# A helical minibinder against a mixed aromatic and charged surface

The site on this Rhodobacterales acetolactate synthase posed a problem of mixed chemistry. Exposed aromatic rings lay among charged side chains and open backbone groups, so a binder had to cover oily surface while accommodating polar neighbors. Nothing was measured at the bench: all structures and outcomes here were computed predictions.

Target: MRDTLSFSVLAFAGLGLWAQPTLAAELPNLPSGLVPQLLEEFVEVKPDGIFTYARFRFVAPELSDNASLDYEALADDFLVLCEQYALPKLSDQPEPIDRVIISFSDRAIEFGLSDPDAIQFFEQFTLKSGACIWEQF

Starting binder, 63 residues: MSEIERLARQLIRLLRLIERLEQRLRAARAAGGSERAVYNIEEQIAIVEQRAARAYRRLERAA

Predicted structure:
């Protein structure tokens, strides 16, 4: 019963295991070549009484200087971000997510406010069975 | 159905959806709806407007 060696070894190994970081996914390379910065992300639980929304709001000042980076040019970027950035970050949400909204703005804008001088593009996906679905209306 | 016909039908559907959302927006404002409820409708209109503009440009190129 006089085991002083087991006393010193196992007690310290546990600290390393619990220090593993939860890595935030880095932004994927976007098909358009746009390099945005994440402004904020958050979940809104049924603001309309119907759907829970996950919102990912990006800033890309480049949009003000490059008119070829329009909604059509960014179409694949939205899907890539939904599938490769949003889905992994949403896997541990306690509330089921019904919709993902992704936005690009040429400048930081407070959520819920309008800026008529800003260049903005938005897209919405239905989140179903772990997939981002672009639904036609 | 040709690509032109498909794009035209898509554009019509999107324009009708915008009209319905604009009616909801007016009703929400008239009822004194919260800023958050009004913003939600405005955001949906912006999304559908972008899709309609894309459908219109594609229709122009196809014509």
């Amino acid at each position: 019963m006089r085991d002083t060696l087991s006393f010193s070894v196992l007690a310290f190994a546990g600290l390393g295991l619990w220090a593993q970081p939860t890595l935030a996914a880095e932004l994927p390379n976007l098909p358009s070549g746009l390099v945005p910065q994440l402004l904020e992300e958050f979940v809104e639980v049924k603001p309309d009484g119907i759907f829970t929304y996950a919102r990912f709001r990006f800033v890309a000042p480049e949009l003000s200087d490059n008119a070829s980076l329009d909604y059509e040019a960014l179409a694949d970027d939205f899907l890539v971000l939904c599938e490769q950035y949003a889905l992994p970050k949403l896997s541990d949400q306690p509330e089921p997510i019904d919709r993902v909204i992704i936005s690009f703005s040429d400048r930081a804008i407070e959520f819920g406010l309008s800026d008529p001088d800003a260049i903005q593009f938005f897209e919405q996906f239905t989140l179903k069975s772990g997939a981002c679905i672009w639904e036609q209306f | 159905m040709s690509e032109i016909e498909r794009l035209a039908r898509q554009l019509i559907r999107l324009l009708r959806l915008i009209e319905r959302l604009e009616q909801r927006l007016r009703a929400a404002r008239a009822a004194g709806g919260s800023e958050r409820a009004v913003y939600n409708i405005e955001e949906q209109i912006a999304i559908v407007e972008q899709r309609a503009a894309r459908a219109y440009r594609r229709l122009e190129r196809a014509a």

The binder's second helix lay across the target's strands and loops, while its first helix reached target Phe137. Each round was compared with the parent, the best design up to that point.

## The aromatic patches and their rim

Round 1 introduced Q10R, and predicted binding was weaker. Binder Gln10, on helix 1, had only grazed target Trp134, whereas arginine lay against both Trp134 and Gln136. The added contact did not explain the decline, and the starting design remained the parent.

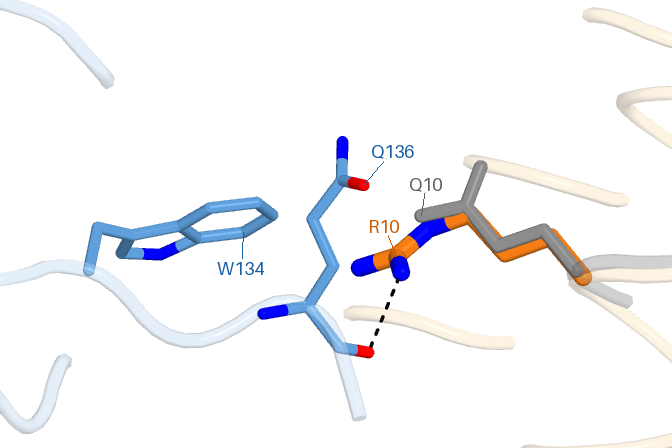
Q10R beside target Trp134 and Gln136, with the old side chain in gray, the new one in orange and target residues in blue. Only one of the repeated predictions is pictured each time, with dashes for its possible hydrogen bonds; the text goes by what most predictions agree on, which may be fewer bonds.

In round 2, Q50M was disfavored by the calculation. Methionine kept the helix 2 glutamine's packing against target Tyr71, Phe121 and Phe122, but could not reproduce its hydrogen bond to the Phe122 backbone. Despite its aromatic surroundings, this position apparently needed a polar tip.

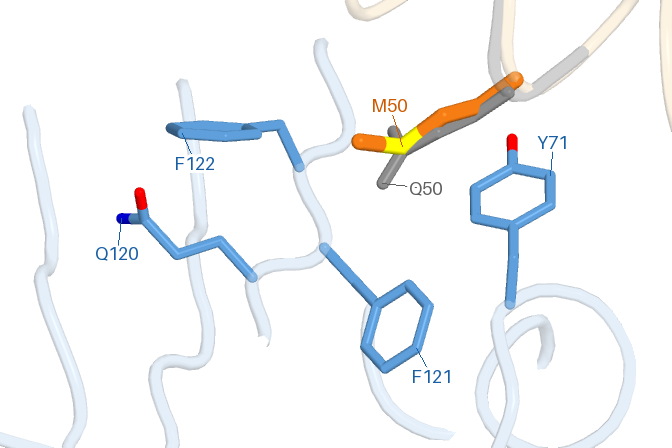
Q50M among target Tyr71, Phe121 and Phe122.

Round 3 tested N40H, which outperformed the parent in silico. Binder Asn40, early in helix 2, had scarcely reached target Pro47, Asp48 and Tyr53. Histidine rested against Asp48 and Tyr53 and hydrogen-bonded to the latter, its ring probably filling space the shorter amide left open. This design became the parent.

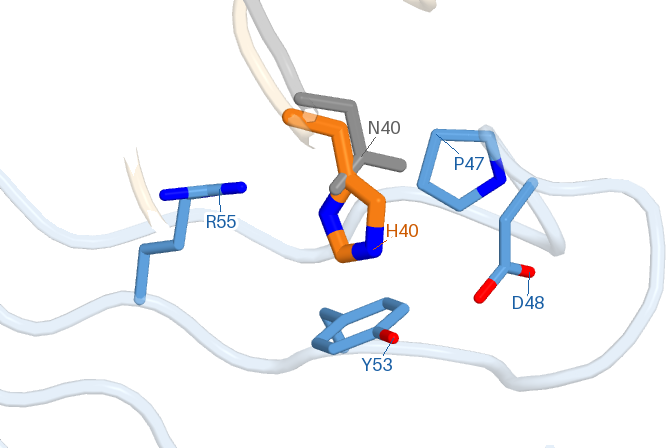
N40H near target Pro47, Asp48, Tyr53 and Arg55.

## The arginine-rich end of helix 2

Predicted binding was far weaker with R51H+R58K in round 4. Binder Arg51 had formed a salt bridge with target Glu123, hydrogen-bonded to the Glu135 backbone and packed against Tyr71, Trp134 and Phe137. Histidine kept the Trp134 and Phe137 packing and hydrogen-bonded to Tyr71 and Glu123, but lost the salt bridge and backbone bond. Lys58 gave up its predecessor's salt bridge to target Glu72, which binder Arg57 took over. Either mutation could have contributed.

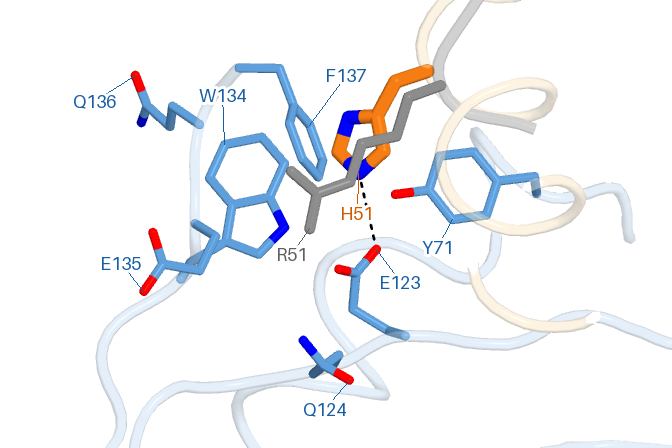
R51H with target Tyr71, Glu123, Trp134, Glu135 and Phe137.

R54F+A55T underperformed in silico in round 5. Binder Phe54 lay against target Tyr71 and Glu72 as arginine had, and binder position 55 made no lasting contact either way. Removing positive charge near Glu72 may have hurt, as may threonine's poorer fit to a helix.

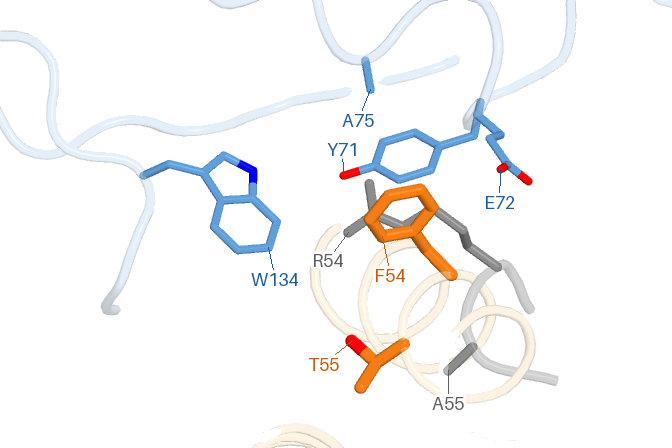
R54F+A55T near target Tyr71, Glu72 and Trp134.

## Around target Phe137

Round 6, V48G, left predicted binding essentially unchanged, and the parent was kept. Binder Val48 had leaned on target Phe137 from helix 2. Glycine lost that contact, as did neighboring Ile47, suggesting that this side of the ring needed little cover.

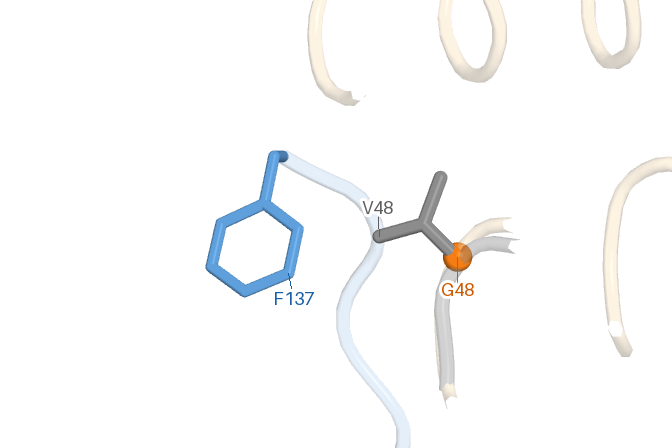
V48G beside target Phe137.

The calculation strongly disfavored L14V+L17F in round 7. Both helix 1 leucines had packed against target Phe137. The shorter Val14 hardly reached it, while Phe17 stayed in contact. Binder Ala46 and Gln50 also lost their packing on target Phe122, so reshaping this pair may have shifted the second helix too.

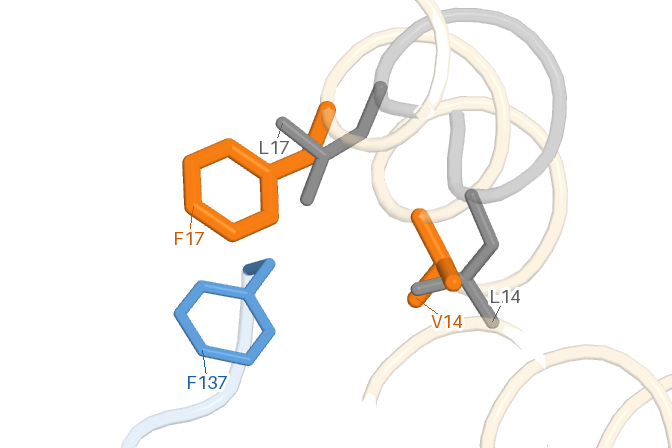
L14V+L17F around target Phe137.

Round 8 took R51H alone, and predicted binding was weaker. Histidine again replaced the salt bridge to target Glu123 and the Glu135 backbone bond with hydrogen bonds to Tyr71 and Glu123. Shorter and usually neutral, it seemed a poor substitute for arginine here. The decline was smaller than in round 4, implying that R58K had added to that loss.

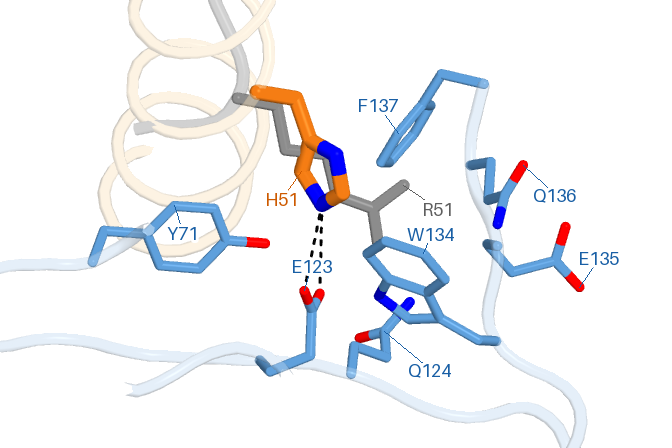
R51H between target Tyr71, Glu123, Trp134 and Phe137.

## The periphery of the interface

H40F+R58K performed about like the parent in silico in round 9 and was not adopted. Binder Phe40 packed against target Pro47, Asp48 and Tyr53 without histidine's hydrogen bond, while Lys58 again let go of target Glu72. Ring packing might therefore have mattered more than hydrogen bonding at position 40, though the paired mutation left this uncertain.

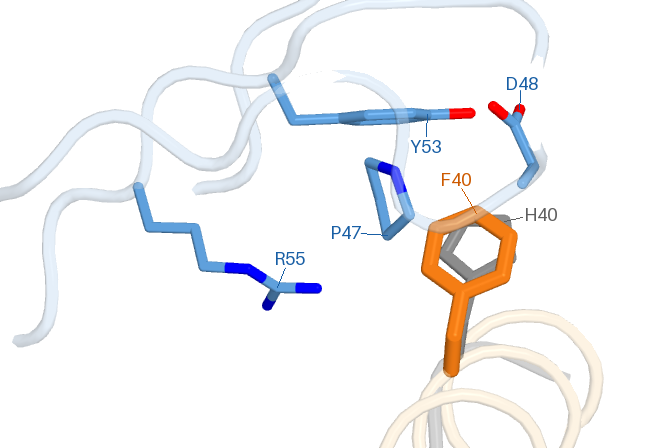
H40F against target Pro47, Asp48 and Tyr53.

In round 10, R57K made no appreciable difference to predicted binding. Lysine preserved the salt bridge from this late helix 2 position to target Asp70, so either positive side chain appeared adequate. The parent stood.

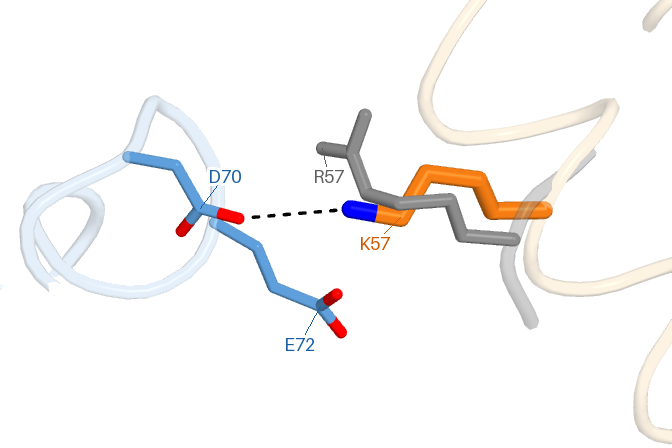
R57K near target Asp70 and Glu72.

The calculation was indifferent to I18V in round 11. Neither side chain at this helix 1 position made sustained contact with the target, consistent with the neutral result. Ile18 was retained.

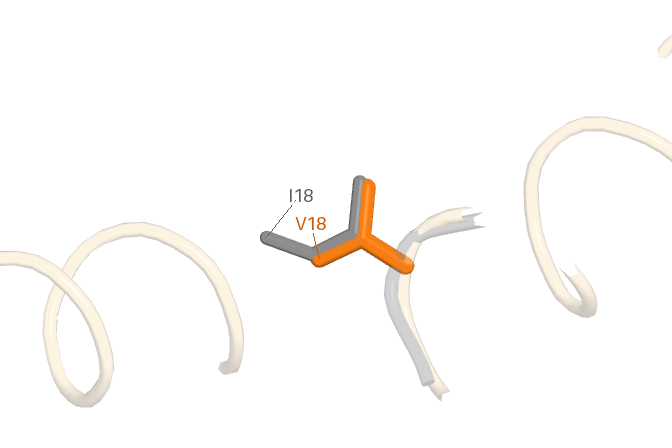
I18V, with no target residue close enough to be drawn.

## The middle of helix 2

With E43K in round 12, predicted binding was much weaker. Binder Glu43 had paired with target Arg55 and packed against Ile101 and Phe122. Lysine kept only the Phe122 contact, and binder Arg13 and Leu14 lost their hold on target Phe137. A positive charge beside Arg55 was probably repelled.

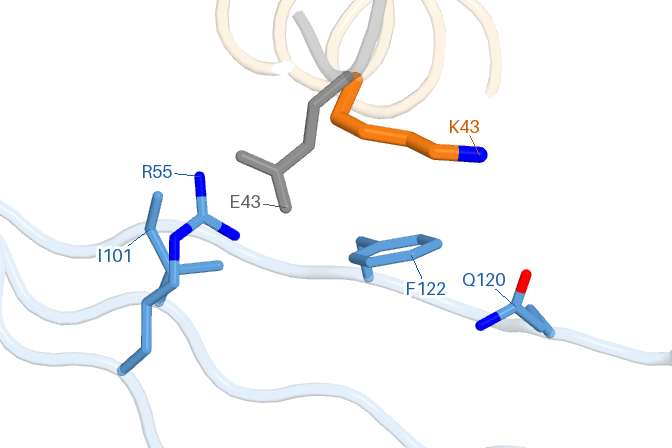
E43K near target Arg55, Ile101 and Phe122.

Round 13 combined H40N+R54Y and was disfavored by the calculation. Restoring binder Asn40 reduced the ring's packing and hydrogen bond to glancing contacts around target Tyr53. Binder Tyr54 still lay against target Tyr71 and Glu72, but without a charge. Undoing round 3 plausibly cost something, and the tyrosine's share was unresolved.

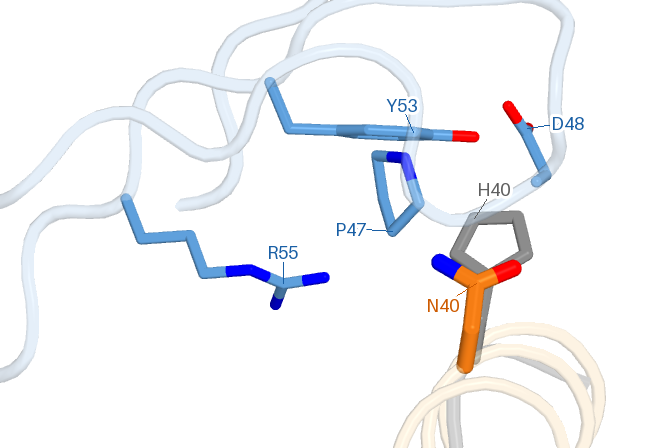
H40N near target Pro47, Asp48, Tyr53 and Arg55.

E43V+V48A, in round 14, outperformed the parent by a wide margin in silico and replaced it. Binder Val43 gave up the salt bridge to target Arg55 but kept the packing on Ile101 and Phe122, while binder His40 gained a hydrogen bond to Arg55. Ala48 withdrew from target Phe137.

Neither mutation was tested alone, although the neutral V48G result pointed tentatively toward position 43. Valine could cover that oily patch without the cost of stripping water from a charged group. This also suggested that lysine's trouble had been its own charge or length more than the missing salt bridge.

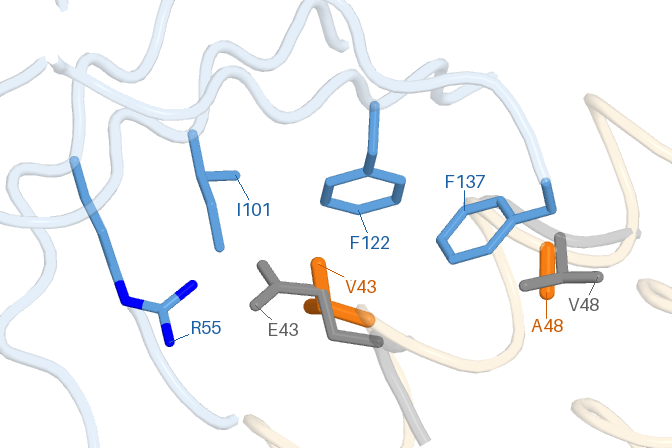
E43V+V48A with target Arg55, Ile101, Phe122 and Phe137.

Round 15 brought A46V+I47F, which the calculation heavily disfavored. Binder Ala46 and Ile47 had both sat against target Phe122, with Ile47 also touching Glu123. The mutant yielded no reliable binding arrangement, so its contacts could not be interpreted. Enlarging both residues may have overcrowded a snug fit.

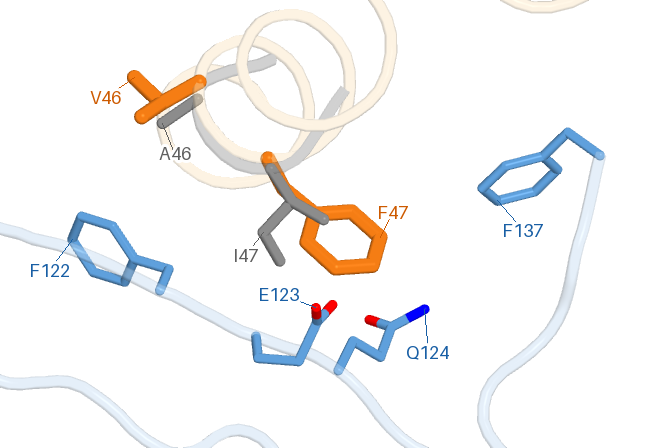
A46V+I47F near target Phe122, Glu123, Gln124 and Phe137.

## The edge near target Trp134

Q10R+R51H underperformed the new parent in silico in round 16. Binder Arg10 lost even glutamine's light contact with the target. His51 hydrogen-bonded to target Tyr71 and Glu123, but lacked arginine's Glu123 salt bridge and bonds to the Gln124 and Glu135 backbones. Each mutation had also been unfavorable alone on an earlier parent.

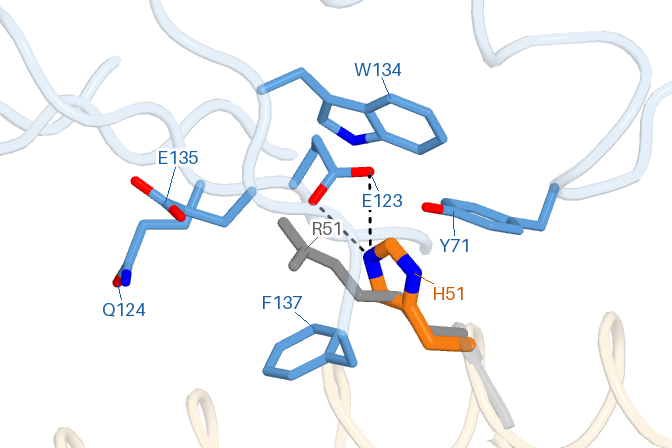
R51H among target Tyr71, Glu123, Gln124, Trp134 and Glu135.

Predicted binding held roughly level with Q10E+R58K in round 17, and the parent stayed. Binder Glu10 only brushed target Trp134 and Gln136, and Lys58 lost the Glu72 salt bridge. Binder Arg13 gained a hydrogen bond to target Gln136, and Ile47 and Ala48 gained contact with Phe137, perhaps compensating.

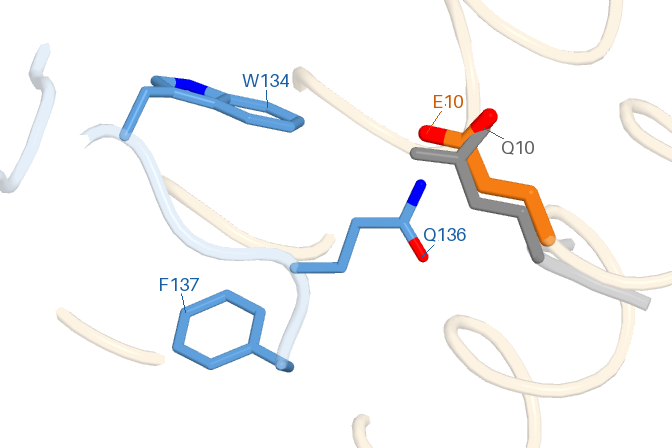
Q10E beside target Trp134, Gln136 and Phe137.

## What the target favored

The best design came from round 14 and carried N40H+E43V+V48A. Its predicted binding was far stronger than the starting design's, and its interface was modelled with confidence.

Final binder: MSEIERLARQLIRLLRLIERLEQRLRAARAAGGSERAVYHIEVQIAIAEQRAARAYRRLERAA

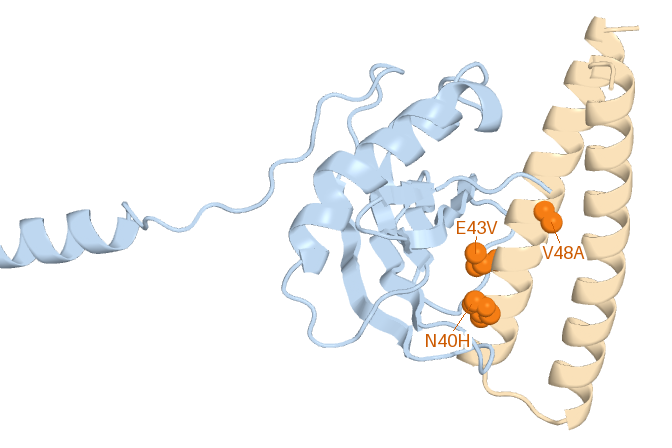
The whole final complex, with the target in pale blue, the binder in pale orange and side chains that differ from the start as orange spheres.

The predictions favored a compact nonpolar center, with binder Val43, Ala46 and Ile47 over target Phe122, Val43 also reaching Ile101, and Leu14 and Leu17 against target Phe137. Around it, they favored a ring at binder position 40 beside target Tyr53, Gln50 for its bond to the target's Phe122 backbone, and Arg51 to join target Glu123 and nearby backbone groups. Positive residues late in helix 2 complemented the target's acidic edge at Asp70 and Glu72, while binder positions 18 and 48 tolerated smaller side chains.

The calculations argued against lysine at binder position 43, methionine at 50, histidine at 51 and arginine at 10. With less certainty about individual causes, they also disfavored enlarging 46 and 47 together, reshaping the leucine pair, and placing an aromatic residue at 54.